Design review of a nanobody against an Acrocarpospora CTLH domain-containing protein

The binder covered a largely helical surface on a CTLH domain-containing protein from Acrocarpospora corrugata, where methionine, leucine and valine side chains lay among charged residues. Structures and changes in binding were all predicted, and none was measured.

Target sequence: MAQDKAAEMLRNLVSFLRARSWNDSRRILDEHPELLYSAASDMLAIMIQDPQTTAMVYPGLSQAKRDPLLREHLGLLRRCREVGVGRAFAELEGR

Starting nanobody: QVQLVESGGGLVQAGGSLRLSCAASGSILSIFLIGWYRQAPGKERELVAAIFGRGSGTYYADSVKGRFTISRDNAKNTVYLQMNSLKPEDTAVYYCAATFLDEDFDYWGQGTQVTVSS

The two are predicted to dock like this:
Amino acid sequence: MAQDKAAEMLRNLVSFLRARSWNDSRRILDEHPELLYSAASDMLAIMIQDPQTTAMVYPGLSQAKRDPLLREHLGLLRRCREVGVGRAFAELEGR
Amino acid sequence: QVQLVESGGGLVQAGGSLRLSCAASGSILSIFLIGWYRQAPGKERELVAAIFGRGSGTYYADSVKGRFTISRDNAKNTVYLQMNSLKPEDTAVYYCAATFLDEDFDYWGQGTQVTVSS
Repeated sequence: MAQDKAAEMLRNLVSFLRARSWNDSRRILDEHPELLYSAASDMLAIMIQDPQTTAMVYPGLSQAKRDPLLREHLGLLRRCREVGVGRAFAELEGR
Repeated sequence: QVQLVESGGGLVQAGGSLRLSCAASGSILSIFLIGWYRQAPGKERELVAAIFGRGSGTYYADSVKGRFTISRDNAKNTVYLQMNSLKPEDTAVYYCAATFLDEDFDYWGQGTQVTVSS
């Protein structure tokens, strides 16, 4: 079954947010470059404002734990768009 | 599972308005995201607007911001797309779709044609 690119983008965004390690996060962005388009970061920015939605993404985490995690991923997507995935992750891992 | 039925499409003059409805067969609170998509002839399907099933968050494509409004009525399990200031380039088949986080596919309506004449 062919899936719409926007629908796939959302599922891949949630996979990116749920990655267990930054290595897995990098792999997901390499495999799904549409996550670097503004629609993905816009959608994530909207999710952050809505605790009921973010609770569905991270069941079992409190909002105090969800917020910094989500903002870190949003910042990472923005940095990847600015400098490229490779450089952004080198910066993240070299800190 | 959910069935989605769109309605409200039609022919309208540029500058006019239409309101699309997406009626769901079950509670929209269990749906992670309900989106309106459109596909014009010769173009790829694009997300136009979306609303999260539980929260108040909404998303709009840049081409429709300020002109389109997505909303929902939880009691009627219905999502609406109010389309104002319509332009010929808004001409497309409009689809609603429901995304559940625990499934690998979306549920789609059959589509409703919107035609904006100049």

Numbering ran sequentially along each chain, without an antibody scheme. Edited residues always belonged to the binder, and the starting design served as the first running best.

The first mutant carried F105Y in CDR3, where the phenylalanine had grazed target R11. Predicted binding was equivalent to that of the running best. The tyrosine made a backbone hydrogen bond to R11, an interaction that needs no hydroxyl, and the edit was dropped.

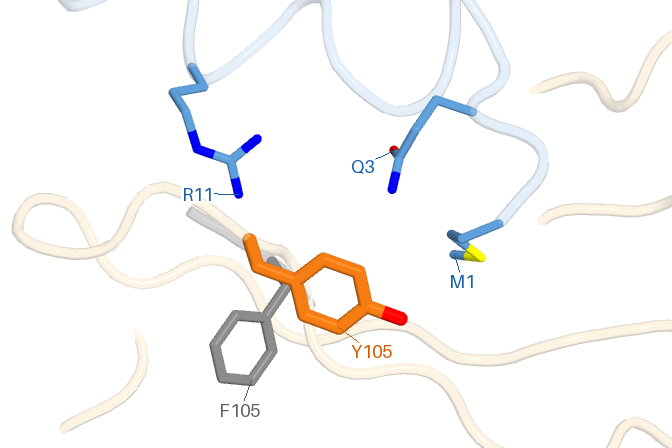
F105Y near target M1, Q3 and R11, with the old side chain gray, the new one orange and target residues blue. The close-ups each come from a single predicted structure, whose polar contacts are dashed; only those that persist from model to model count as bonds in the text.

R54G removed a CDR2 arginine that had rested against target M56. The edit was predicted to be strongly favorable for binding and entered the running best. The glycine only brushed target D50, Q52 and T53, and binder F52 lost contact with target M43. The contacts did not explain so large a gain, though glycine may have let the loop adopt a less strained shape.

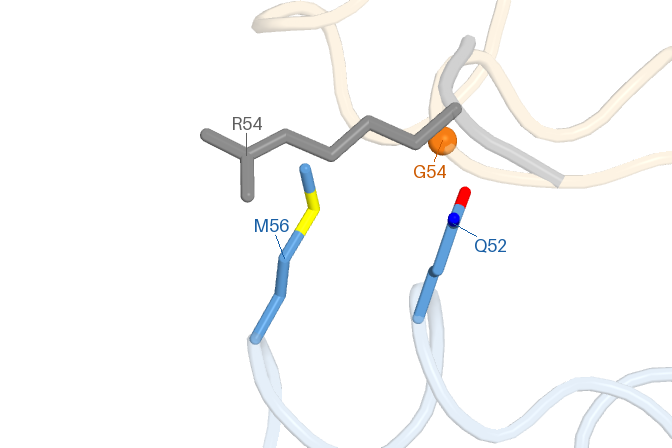
R54G with target Q52 and M56.

F100R replaced a CDR3 residue whose backbone had hydrogen-bonded to target R11. This variant was expected to bind tighter and became the running best. The arginine kept that bond, while in CDR2, G54 gained backbone hydrogen bonds to target D50 and T53, and F52 regained target M43. Any benefit therefore seemed indirect.

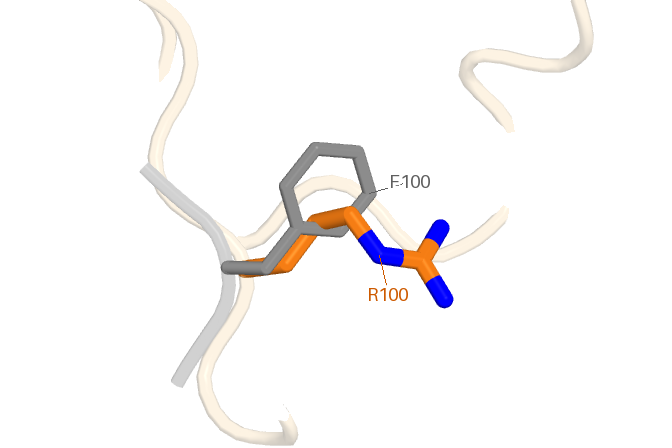
F100R, with no target residue close enough to be drawn.

The next mutant combined I31F, S56R and T99M. The old residues had made only glancing contacts: I31 with target M56, S56 with target Q49 and D50, and T99 with target L10 and R11. The computed outcome was positive, and all three edits were kept. F31 remained peripheral, R56 lay against target D50 with a backbone hydrogen bond, and M99 settled onto target A7, L10 and R11. Binder Y37 gained a hydrogen bond to target D4 as binder R45 lost its salt bridge there. The longer methionine plausibly filled space that threonine could not, but its contribution was not isolated.

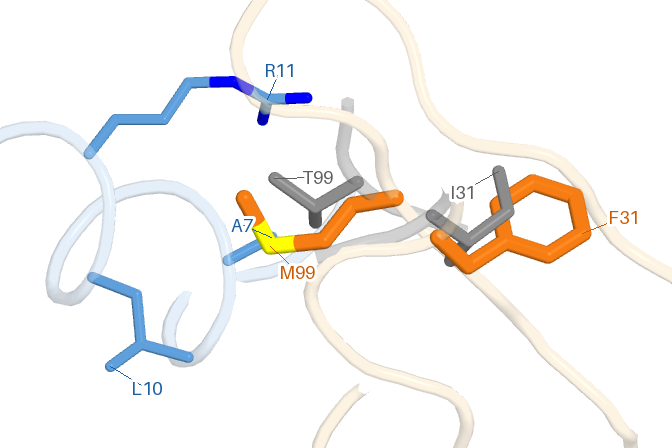
T99M and I31F, with target A7, L10 and R11.

G54H put a ring where glycine had made backbone hydrogen bonds to target D50 and T53. Predicted binding was worse than for the running best, so the glycine stayed. The histidine leaned on target Q52 and M56, but those backbone bonds disappeared, as did the contact of binder F52 with D50. As with the original arginine, a bulky side chain here probably hindered the loop's approach.

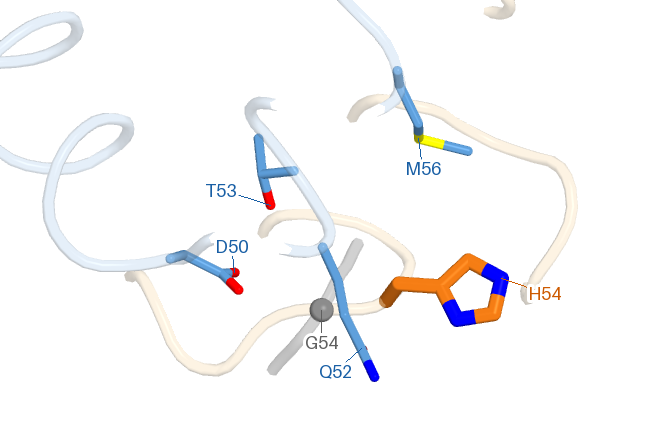
G54H with target D50, Q52, T53 and M56.

L29S, G53A and T58K came together. L29 had skimmed target M56, G53 had made a backbone hydrogen bond to target T53, and T58 had skimmed target I46. The combination was modelled as favorable and became the running best. A53 kept its bond and added packing against target T53 and M56, while S29 and K58 stayed marginal. Binder L33 regained an earlier contact with target L10, and G54 lost its bond to T53. The added methyl group may have filled a small gap, although the credit belonged to the set.

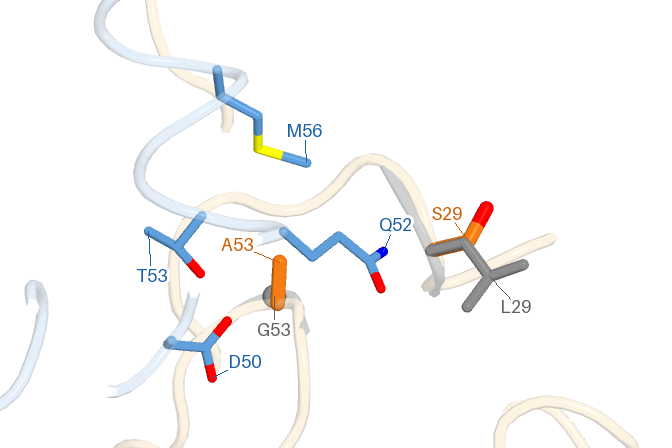
G53A and L29S, with target D50, Q52, T53 and M56.

F32Y, L33F and M99L altered the hydrophobic center. F32 had covered target V14, M47, T53, M56 and V57, L33 had met target L10, and M99 had spanned target A7, L10 and R11. The variant and the running best were predicted to bind about equally, and the edits were set aside. Y32 retained only T53, F33 reached target M43 as well as L10, and L99 gave up R11. Gains and losses may have cancelled.

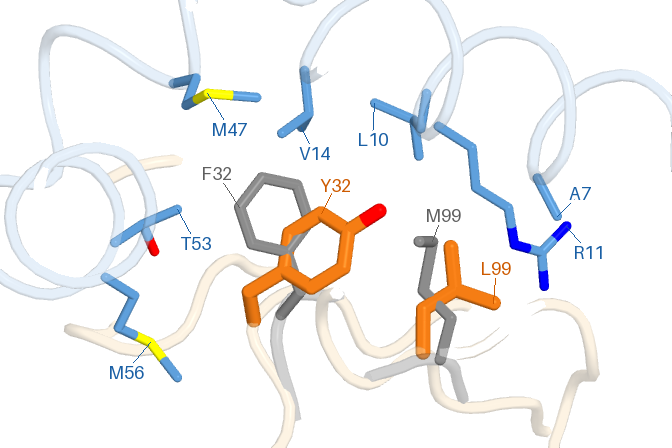
F32Y and M99L, with target A7, L10, R11, V14, M47, T53 and M56.

D102E lengthened a CDR3 aspartate that had formed a salt bridge with target R18. The computed outcome was flat, and the aspartate was retained. The glutamate found no lasting partner, which suggested that the bridge had contributed little, as is common for charges exposed to water.

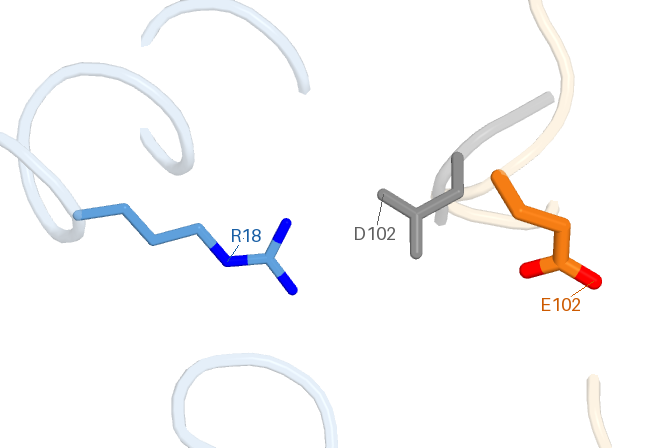
D102E with target R18.

Y59E, L101I and D102P changed residues that had contacted target M43 and I46, target V14 and M56, and target R18, respectively. Predicted binding was far worse, and the mutant was discarded. E59 still lay against M43 and I46, I101 lost steady contact, and P102 met V14 in place of the salt bridge. Binder F32, L33 and M99 also each lost some packing. A charge on a nonpolar patch and a reshaped CDR3 were both plausible causes.

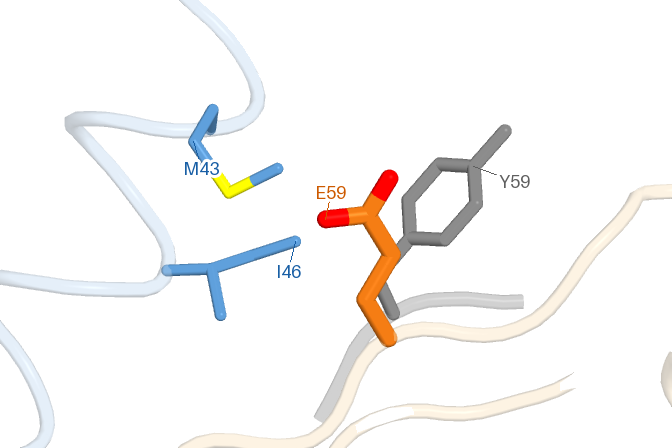
Y59E with target M43 and I46.

Another mutant carried R56H, G57P and L101F. The backbones of R56 and G57 had hydrogen-bonded to target D50, and L101 had rested on target V14 and M56. The set was predicted to be strongly unfavorable and was not kept. No reliable bound arrangement emerged, so new contacts could not be read. Proline lacks a backbone NH and restricts loop shape, which could have disrupted the hold on D50, but the other edits could also have been responsible.

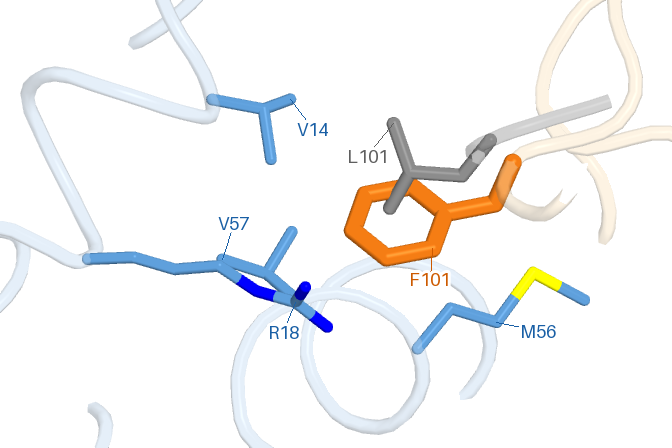
L101F with target V14, R18, M56 and V57.

K58T, Y59A and L101W followed. K58 had grazed target I46, Y59 had covered target M43 and I46, and L101 had bridged target V14 and M56. This variant was expected to bind more weakly, leaving the running best in place. T58 remained marginal, A59 kept only M43, and W101 exchanged M56 for target R18. Thinner coverage of the hydrophobic surface was a likely reason.

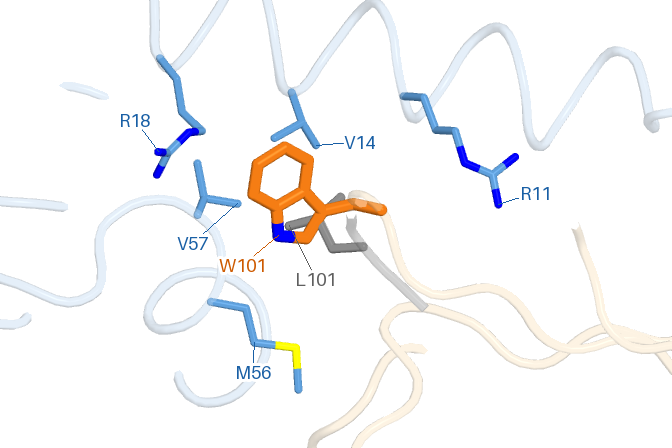
L101W with target R11, V14, R18, M56 and V57.

D104N, D106W and Y107W edited the end of CDR3. D104 had brushed target Q3 and R11, D106 had bonded to the backbone of target D4 and formed a salt bridge with R11, and Y107 had lain against target M1. The computed outcome was strongly negative, and the edits were dropped. N104 still brushed R11, W106 met target A7 without either polar interaction, and W107 had no stable contact. Binder M99 lost A7 and R11, and binder E103 lost its backbone bond to R11, suggesting that the large rings had displaced the loop.

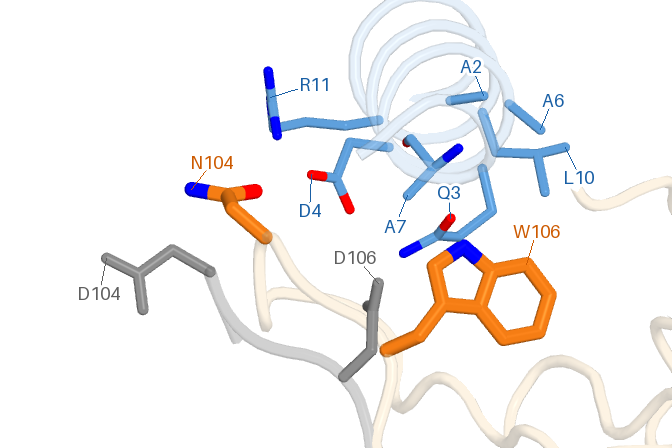
D106W and D104N, with target A2, Q3, D4, A6, A7, L10 and R11.

F52L, K58I and D106F were made together. F52 had covered target M43, I46, M47, D50 and T53, K58 had skimmed I46, and D106 had held target D4 and R11. Predicted binding was worse than for the running best, which stood. L52 no longer reached M43, I58 stayed peripheral, and F106 traded the polar bonds for contact with target A6 and A7. Either the smaller side chain at 52 or the ring at 106 could have accounted for the decline.

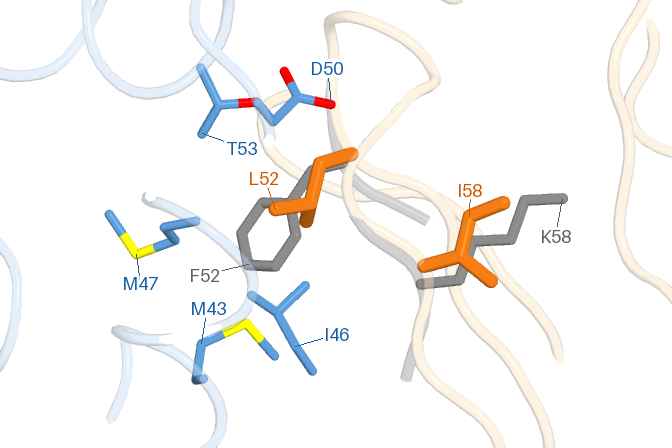
F52L and K58I, with target M43, I46, M47, D50 and T53.

G54I, R100D and L101V replaced a glycine whose backbone had bonded to target D50, an arginine that had grazed target R11, and the leucine on target V14 and M56. The combination was modelled as unfavorable and was left behind. I54 met target Q52 and M56 but lost the D50 bond, D100 had no steady partner, and V101 kept the leucine's partners. The whole binder shifted, and its Y37 left target D4. This resembled G54H, though the cause was not isolated.

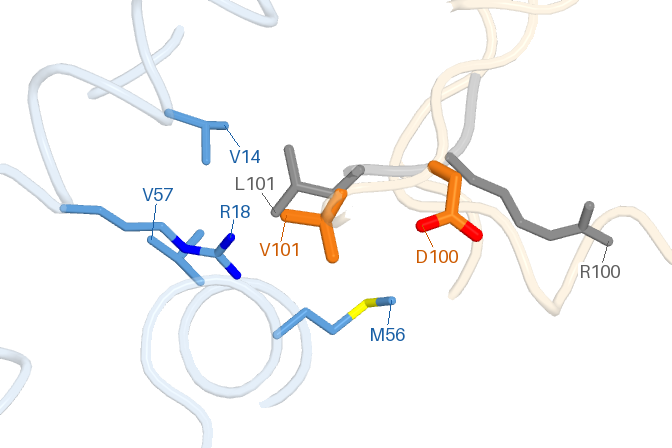
L101V and R100D, with target V14, R18, M56 and V57.

D106T alone replaced the aspartate that had engaged the backbone of target D4 and the charge of target R11. The variant was predicted to bind about as well as the running best and was not adopted. The threonine lost the salt bridge but touched and hydrogen-bonded to D4. Set beside the aromatic substitutions, this suggested that a small polar side chain mattered more here than a negative charge.

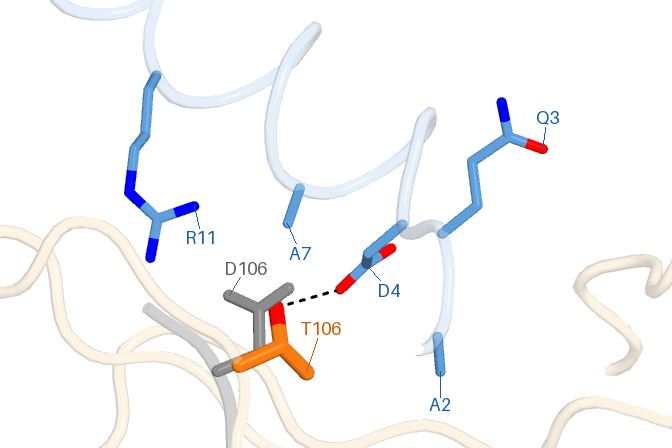
D106T with target A2, Q3, D4, A7 and R11.

G54S, R56S and M99L changed two residues whose backbones had bonded to target D50, along with the methionine over target A7, L10 and R11. The computed outcome was negative, and none was kept. S54 hydrogen-bonded to D50 and touched target Q52, but S56 only grazed D50, and L99 retained only R11. Binder Y37 again left target D4. A looser fit in both loops was the likely explanation.

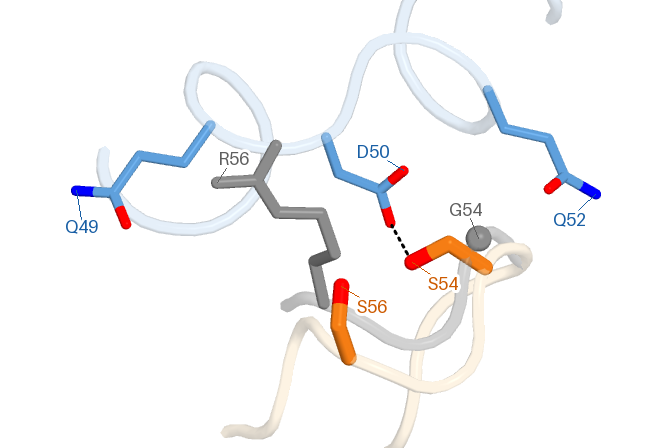
G54S and R56S, with target Q49, D50 and Q52.

The best design overall carried L29S, I31F, G53A, R54G, S56R, T58K, T99M and F100R. It was predicted to bind far better than the start, with a confidently modelled interface.

Final nanobody: QVQLVESGGGLVQAGGSLRLSCAASGSISSFFLIGWYRQAPGKERELVAAIFAGGRGKYYADSVKGRFTISRDNAKNTVYLQMNSLKPEDTAVYYCAAMRLDEDFDYWGQGTQVTVSS

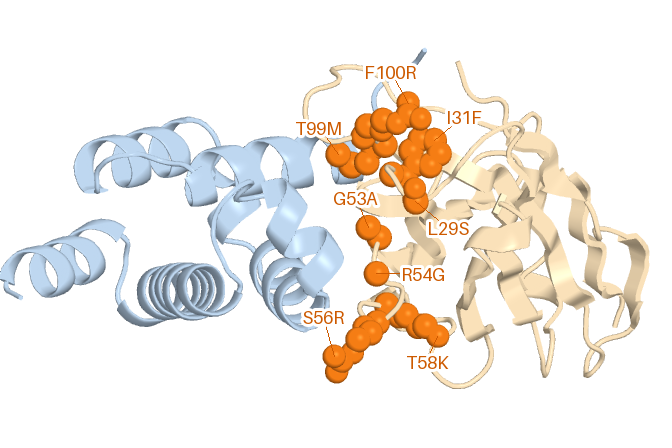
The whole final complex, with the target pale blue, the binder pale orange and side chains that differ from the start as orange spheres.

The predictions favored hydrophobic coverage of the target's helices: binder F32 over target V14, M47, T53, M56 and V57, binder F52 and Y59 over target M43 and I46, binder L33 and M99 on target L10, and binder L101 across target V14 and M56. Most of these preferences rested on combined edits. The clearest single preference was glycine at binder position 54, within a CDR2 turn whose backbone from 54 to 57 held target D50, beside a small A53. Arginine was favored over phenylalanine at 100, with no direct contact to explain it.

At the polar edge, the favored design bonded to target D4 through binder Y37 and a small polar residue at 106, and to target R11 through the CDR3 backbone, while the salt bridges from 102 and 106 each appeared dispensable. The predictions argued against bulk at 54 and, less directly, against proline at 57 or 102, aromatic rings at 106, a charged or truncated residue at 59, and replacing the leucine at 101.